# Editing an antibody against a polymer-forming cytoskeletal protein

The target is a polymer-forming cytoskeletal protein from Alphaproteobacteria: MLAFTNAKEKQSPTIIGAGCKLTGDIKTDHVVQIHGHVVGNVTAGTVVIGRGGRVVGRVVAETLFLHGTLDGPATVDTANMFSAAQMTGVLSYRTLNITGNTGLECKLAKRKDKEK

The starting binder is an antibody Fv, made of heavy and light variable domains: VH: EVQLLESGGGLVQPGGSLRLSCAASGFTFSDYAMSWVRQAPGKGLEWVSSINGGDGITYYADSVKGRFTISRDNSKNTLYLQMNSLRAEDTAVYYCARAYQVEDFPGRYVDVWGQGTTVTVSS VL: QAVLTQPASLSASPGASASLTCTLRSGISVEYTPIYWYQQKPGSPPQYLLRYVTDTDKQQGSGVPSRFSGSKDASANAGILLISGLQSEDEADYYCMIRYNSALVFGGGTKLTVL

Folding the sequences together gives this model.
Amino acid sequence: MLAFTNAKEKQSPTIIGAGCKLTGDIKTDHVVQIHGHVVGNVTAGTVVIGRGGRVVGRVVAETLFLHGTLDGPATVDTANMFSAAQMTGVLSYRTLNITGNTGLECKLAKRKDKEK
Amino acid sequence: EVQLLESGGGLVQPGGSLRLSCAASGFTFSDYAMSWVRQAPGKGLEWVSSINGGDGITYYADSVKGRFTISRDNSKNTLYLQMNSLRAEDTAVYYCARAYQVEDFPGRYVDVWGQGTTVTVSS
Amino acid sequence: QAVLTQPASLSASPGASASLTCTLRSGISVEYTPIYWYQQKPGSPPQYLLRYVTDTDKQQGSGVPSRFSGSKDASANAGILLISGLQSEDEADYYCMIRYNSALVFGGGTKLTVL
């Protein structure tokens, strides 16, 4: 029926731009890119924390791309940690990819698949 | 070995009902979301319904909402699909599928498929 | 407008490569969207092939030969399944899938013929 698409449906990722400061939770089935400051919990299919981005709170995602800072725990299937990434808290993951030198001060908790 | 074994398919008249079952083994059933995906003869794959492992939240395709009910019994490692008010367009092979889930996130990509059970809705 | 669009068929010779596209609807960016690929041979259930998000975030399905690989064409807003060194057993239907609005959404499928 509807031929119209709203702006949110046409733009899959949610982007928190540099200089933006948000207090509150983000929940989406899609991509969230964080280049600013978020104080709250983030749940998404893909979470990208850019070089200038910071999250203070819990991240739950299928996959995490961390270039910036995460002050809090993360529960993910795949964690991608890049140069200059900073994280404190517990990272619970099944797959961990590290690219370059990272300043990780987090506790790692690898989850394993049953019946391997 | 992860295994999914569907049953309960058959021939039914329009307006009838069927209950599909899927017996799961080889993994911790309650840790995974489960899905039903169907395929009409000569057609592509169509997602039907999913149910989360932890919180048990259910999701339905618009084409089946109100007519189909997904459920699970974690003590029996069994997934169910109750299909009511069946229509000719529900004719398909129905696949049980295991889907990965991270806690409350509703990510449900399928990594293991059953062999399927055939449902035929015909006068 | 379909969420995922795949060409209905593709033919290629043994030993050659096939590039199967999965184009996302306008308004859904392929960037950072996980793309899942499935193979289905006649009379059999689908089988998981691989997942591709980026070159550093990808997963091969268990037992899937390395000649199957994923990529993306950002300018076309498409995921790509590349099959190199085609063998006769690669003749099958191939489906892409994404998560969208709390649903699993499959493309229409591409029938690959190896001749």

The site spans several target strands and nearby loops, with residues numbered sequentially along each chain. The light chain covers a largely hydrophobic patch formed by target V31, V48 and F65, along with the more polar D29, H30 and E62. The heavy chain's CDR-H3 loop reaches target T43 to G45, R58, T75, D77 and R94.

All structures and effects described here are a structural model's predictions, plausible but unverified. Each trial edits the parent sequence, meaning the best design so far.

## Trial 1: light D57K

Judged against the parent sequence, light D57K has a far looser predicted hold on the target. The original aspartate, in CDR-L2, hydrogen-bonds to target T63 and N80 and rests against F65 and T78. With lysine, the antibody cannot be placed reliably. A long, positive side chain probably cannot replace a short hydrogen-bond acceptor here, and the aspartate stays.

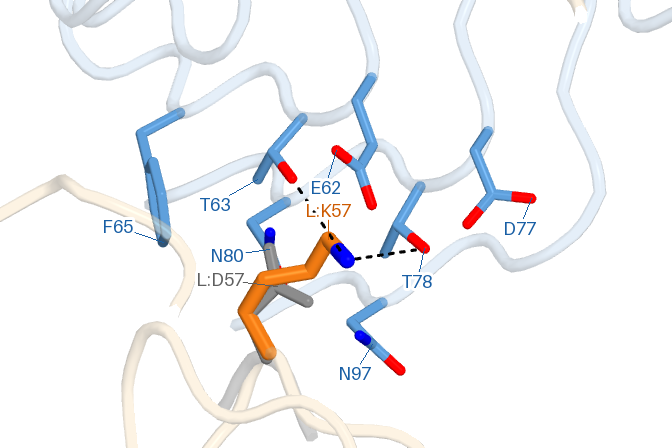
Light D57K near target T63, F65 and N80, with the old side chain in gray, the new one in orange and target residues in blue. The close-ups each come from a single predicted structure, whose polar contacts are dashed; the text goes by what most predictions agree on, which may be fewer bonds.

## Trial 2: light Y32K and light S102H

Computed binding is much weaker for light Y32K with light S102H. Light Y32, in CDR-L1, lies against target V31, Q33, V48 and F65 and makes a backbone hydrogen bond to T46. Light S102, in CDR-L3, makes one to target D29. The variant's position on the target is uncertain. Placing a charge on the hydrophobic patch may be costly, but this trial cannot separate the edits. Neither is kept.

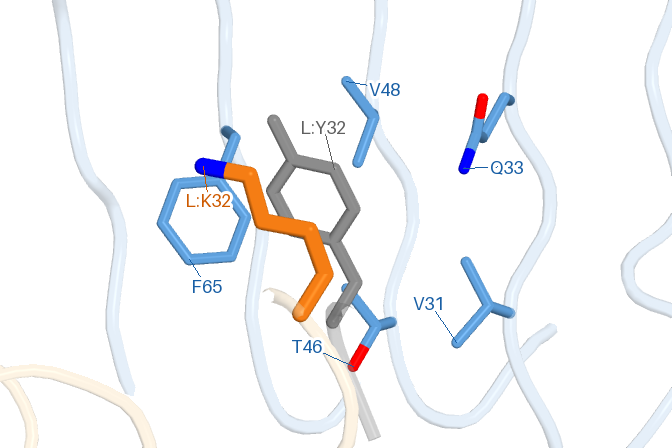
Light Y32K beside target V31, Q33, V48 and F65.

## Trial 3: light Y32R and light T56N

The binder bearing light Y32R and light T56N is predicted to fall far short of the parent sequence. Arginine replaces the same aromatic ring, while the CDR-L2 edit alters a residue with a backbone hydrogen bond to target N97. No dependable binding arrangement emerges. Losing the ring is a plausible cause, though either edit could contribute, and both are dropped.

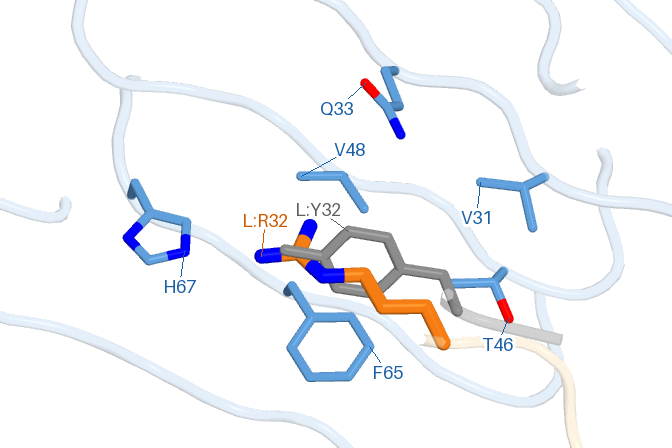
Light Y32R with target V31, V48, F65 and H67.

## Trial 4: light Y36N

Applied to this binder, light Y36N is predicted to be highly detrimental. The CDR-L1 tyrosine hydrogen-bonds to target E62, whereas the variant has no clear docking position. Asparagine can also form hydrogen bonds, but it is probably too short to reach this partner. The tyrosine stays.

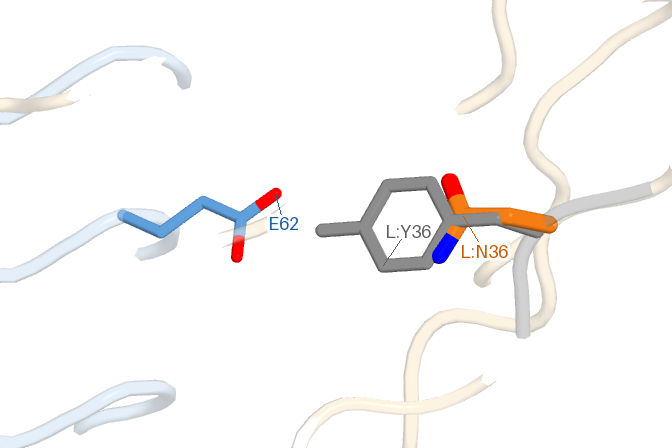
Light Y36N and target E62.

## Trial 5: light T33I

With light T33I, the binder is expected to hold the target less firmly. The CDR-L1 threonine only grazes target V31. Isoleucine settles against target H30, but light Y100 loses its packing on that histidine and light N101 loses its hydrogen bond to it. The new contact seems to cost more than it provides, and the edit is dropped.

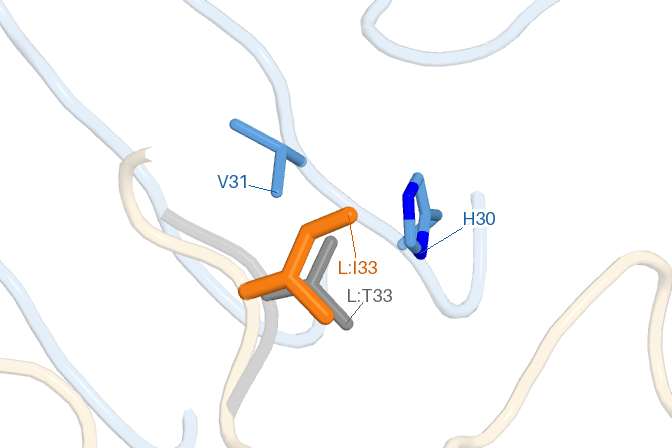
Light T33I next to target H30 and V31.

## Trial 6: light Y32S

Compared with the parent sequence, light Y32S has a much looser modelled grip. Serine is far too small to cover target V31, V48 and F65 as tyrosine does, and the variant's own contacts are uncertain. Because this edit comes alone, it shows that replacing the tyrosine can be enough for a large predicted loss. The parent sequence stands.

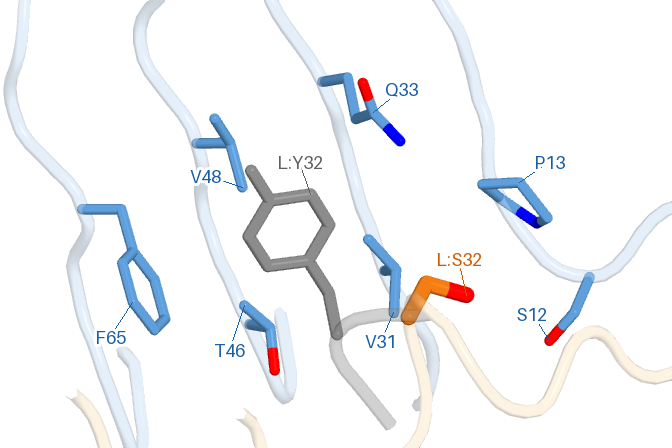
Light Y32S, laid onto the earlier design's pose, with target V31, Q33, V48 and F65.

## Trial 7: heavy F105Y

Computed binding is essentially unaltered for heavy F105Y. The CDR-H3 phenylalanine sits against target T43, A44 and G45. Tyrosine preserves this packing and adds hydrogen bonds to the backbone of target T28, D29 and G45. Those bonds may only repay the cost of taking a hydroxyl out of water. Phenylalanine remains in the parent sequence.

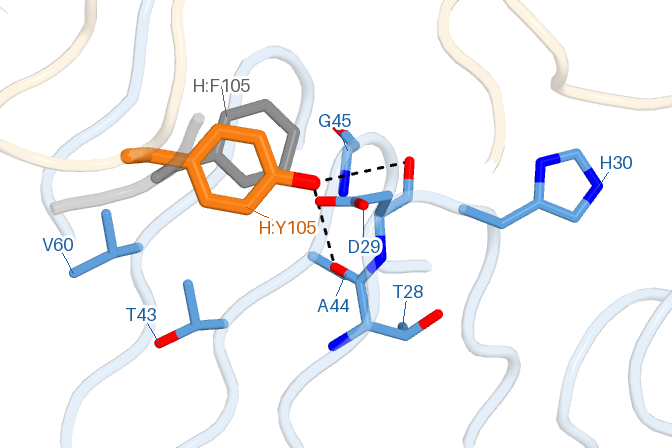
Heavy F105Y among target T28, D29, T43, A44 and G45.

## Trial 8: light D57Q

The binder bearing light D57Q is predicted to underperform the parent sequence by a wide margin. Aspartate's hydrogen bonds to target T63 and N80 give way to an interface too uncertain to describe. Glutamine is polar, but like lysine it is longer and lacks the negative charge, so length, charge or both probably matter. The edit is discarded.

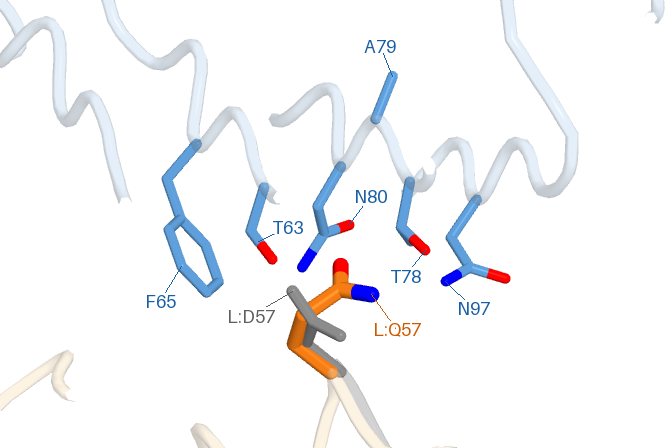
Light D57Q with target T63, F65, T78 and N80.

## Trial 9: light Y32N

Light Y32N is predicted to harm binding severely. The tyrosine's packing around target V31 and F65 is removed, and no trustworthy arrangement takes its place. Like serine, asparagine is small and polar, which suggests again that this patch needs a broad, mostly nonpolar surface. Tyrosine is retained.

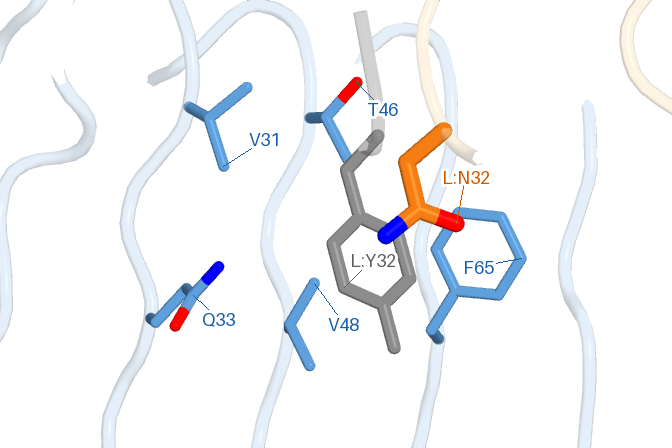
Light Y32N near target V31, Q33, V48 and F65.

## Trial 10: light T33R

With light T33R, the modelled binder holds the target more firmly. Where threonine merely brushes target V31, arginine hydrogen-bonds to target H30. The neighbouring CDR-L3 contacts with that histidine, which isoleucine disrupts, survive. A flexible side chain with a polar tip seems able to share this spot, and light R33 joins the parent sequence.

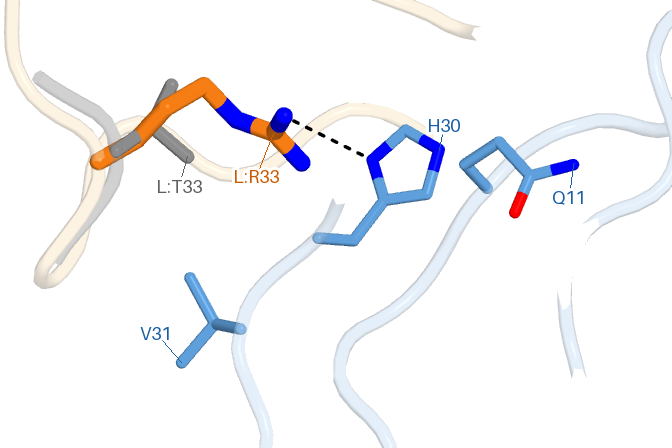
Light T33R with target Q11, H30 and V31.

## Trial 11: heavy E103Y

Against the updated parent sequence, heavy E103Y has a looser predicted hold. The CDR-H3 glutamate forms a salt bridge with target R58 and a hydrogen bond to T75. Tyrosine still leans on target T75 and reaches R111, but makes neither polar interaction. The extra packing apparently does not compensate, so glutamate stays.

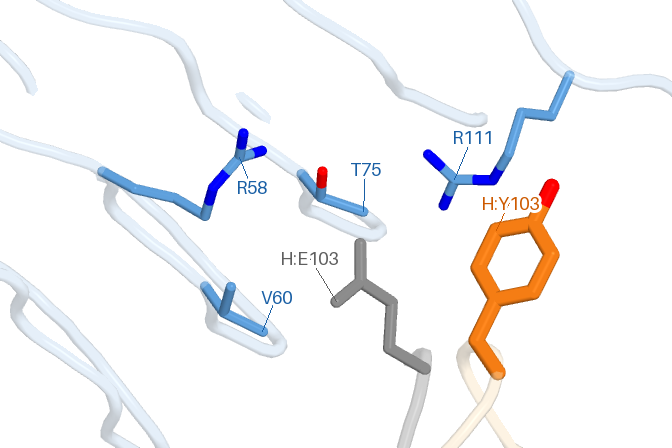
Heavy E103Y among target R58, V60, T75 and R111.

## Trial 12: heavy F27L and light R99S

Computed binding is tighter for heavy F27L with light R99S. In CDR-H1, phenylalanine has no lasting target contact, while leucine rests on target E115 in the C-terminal tail. Heavy V2 gains packing and a backbone hydrogen bond with target K116, and heavy T28 gains a backbone hydrogen bond to target E115.

In CDR-L3, light R99S gives up a salt bridge with target D29 and makes no consistent contact in return. Closer engagement of the tail may outweigh that loss, but neither edit is tested alone. Both are carried forward.

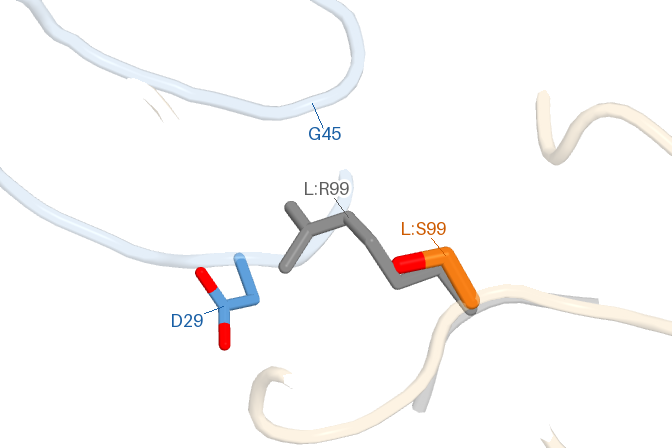
Light R99S near target D29 and G45.

## Trial 13: heavy F105L

The binder bearing heavy F105L is predicted to outperform the parent sequence. Phenylalanine at this stage contacts target D29, T43, A44 and G45. Leucine keeps D29 and A44 and trades the others for target A61. Heavy V102 also gains contact with A61, while heavy Y32 loses its packing on target K114. A branched hydrophobic side chain may seat the loop better than a flat ring, and leucine is kept.

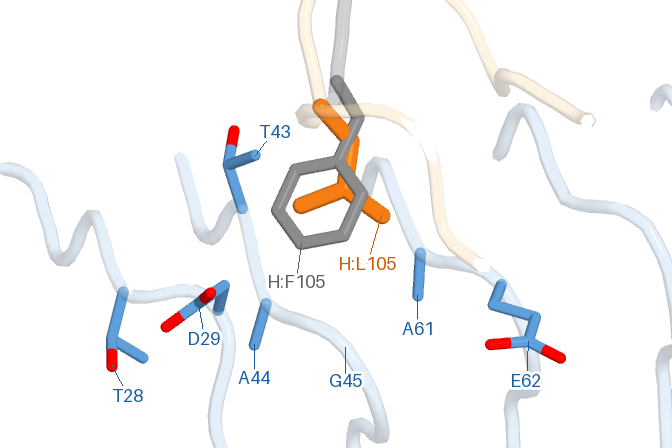
Heavy F105L with target D29, T43, A44, G45 and A61.

## Trial 14: heavy L105T

Applied to this binder, heavy L105T is predicted to be strongly detrimental. Leucine's packing against target D29, A44 and A61 shrinks to glancing contact with T43 and V60. Target T63 switches its hydrogen bond from light D57 to light R51, and heavy Y32 regains target K114. Threonine is probably too small and polar for the space, so leucine stays.

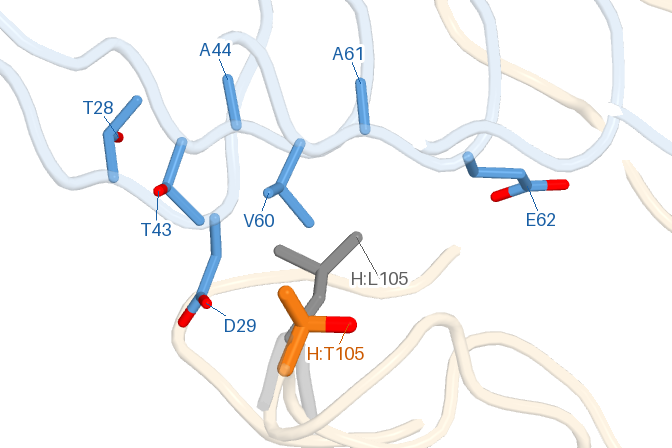
Heavy L105T beside target D29, T43, A44, V60 and A61.

## Trial 15: heavy D31G and light T54V

With heavy D31G and light T54V, the binder is expected to grip less firmly. Heavy D31, in CDR-H1, only skims target K112, and glycine has no regular partner. Light position 54, in CDR-L2, lies against target F65 as either threonine or valine.

These direct contacts explain little. Elsewhere, heavy Y32 and R98 lose hydrogen bonds to the backbone of target E115, although R98 gains a salt bridge with that residue. Heavy Y100 also loses its hydrogen bond to target R111. Either edit could be responsible, and neither is kept.

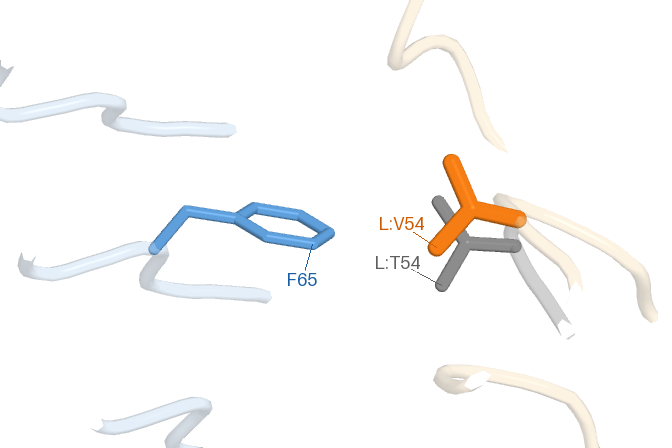
Light T54V against target F65.

## The final design: heavy F27L and F105L, light T33R and R99S

The best design overall is predicted to bind far better than the start: VH: EVQLLESGGGLVQPGGSLRLSCAASGLTFSDYAMSWVRQAPGKGLEWVSSINGGDGITYYADSVKGRFTISRDNSKNTLYLQMNSLRAEDTAVYYCARAYQVEDLPGRYVDVWGQGTTVTVSS VL: QAVLTQPASLSASPGASASLTCTLRSGISVEYRPIYWYQQKPGSPPQYLLRYVTDTDKQQGSGVPSRFSGSKDASANAGILLISGLQSEDEADYYCMISYNSALVFGGGTKLTVL

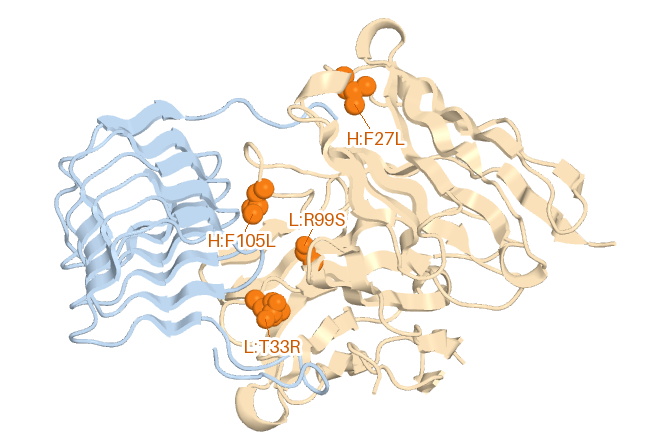
The whole final complex, with the target in pale blue, the binder in pale orange and side chains that differ from the start as orange spheres.

## What this target wants from a binder

On the light chain, the predictions favor tyrosine at position 32 over target V31, V48 and F65, tyrosine at 36 reaching target E62, and aspartate at 57 bonding to target T63 and N80. At light 33, they prefer arginine, with its hydrogen bond to target H30.

On the heavy chain, they favor glutamate at 103 opposite target R58 and a sizeable hydrophobic residue at 105, with leucine the best of those tried. Heavy L27 and light S99 are favored as a pair, accompanied by closer heavy-chain contact with target E115 and K116.

The predictions argue against small polar residues at light 32, and probably positive ones too. They also disfavor asparagine at light 36, longer non-acidic residues at light 57 and threonine at heavy 105. Finally, they caution against gaining packing at the expense of existing polar bonds, as isoleucine at light 33 and tyrosine at heavy 103 both do.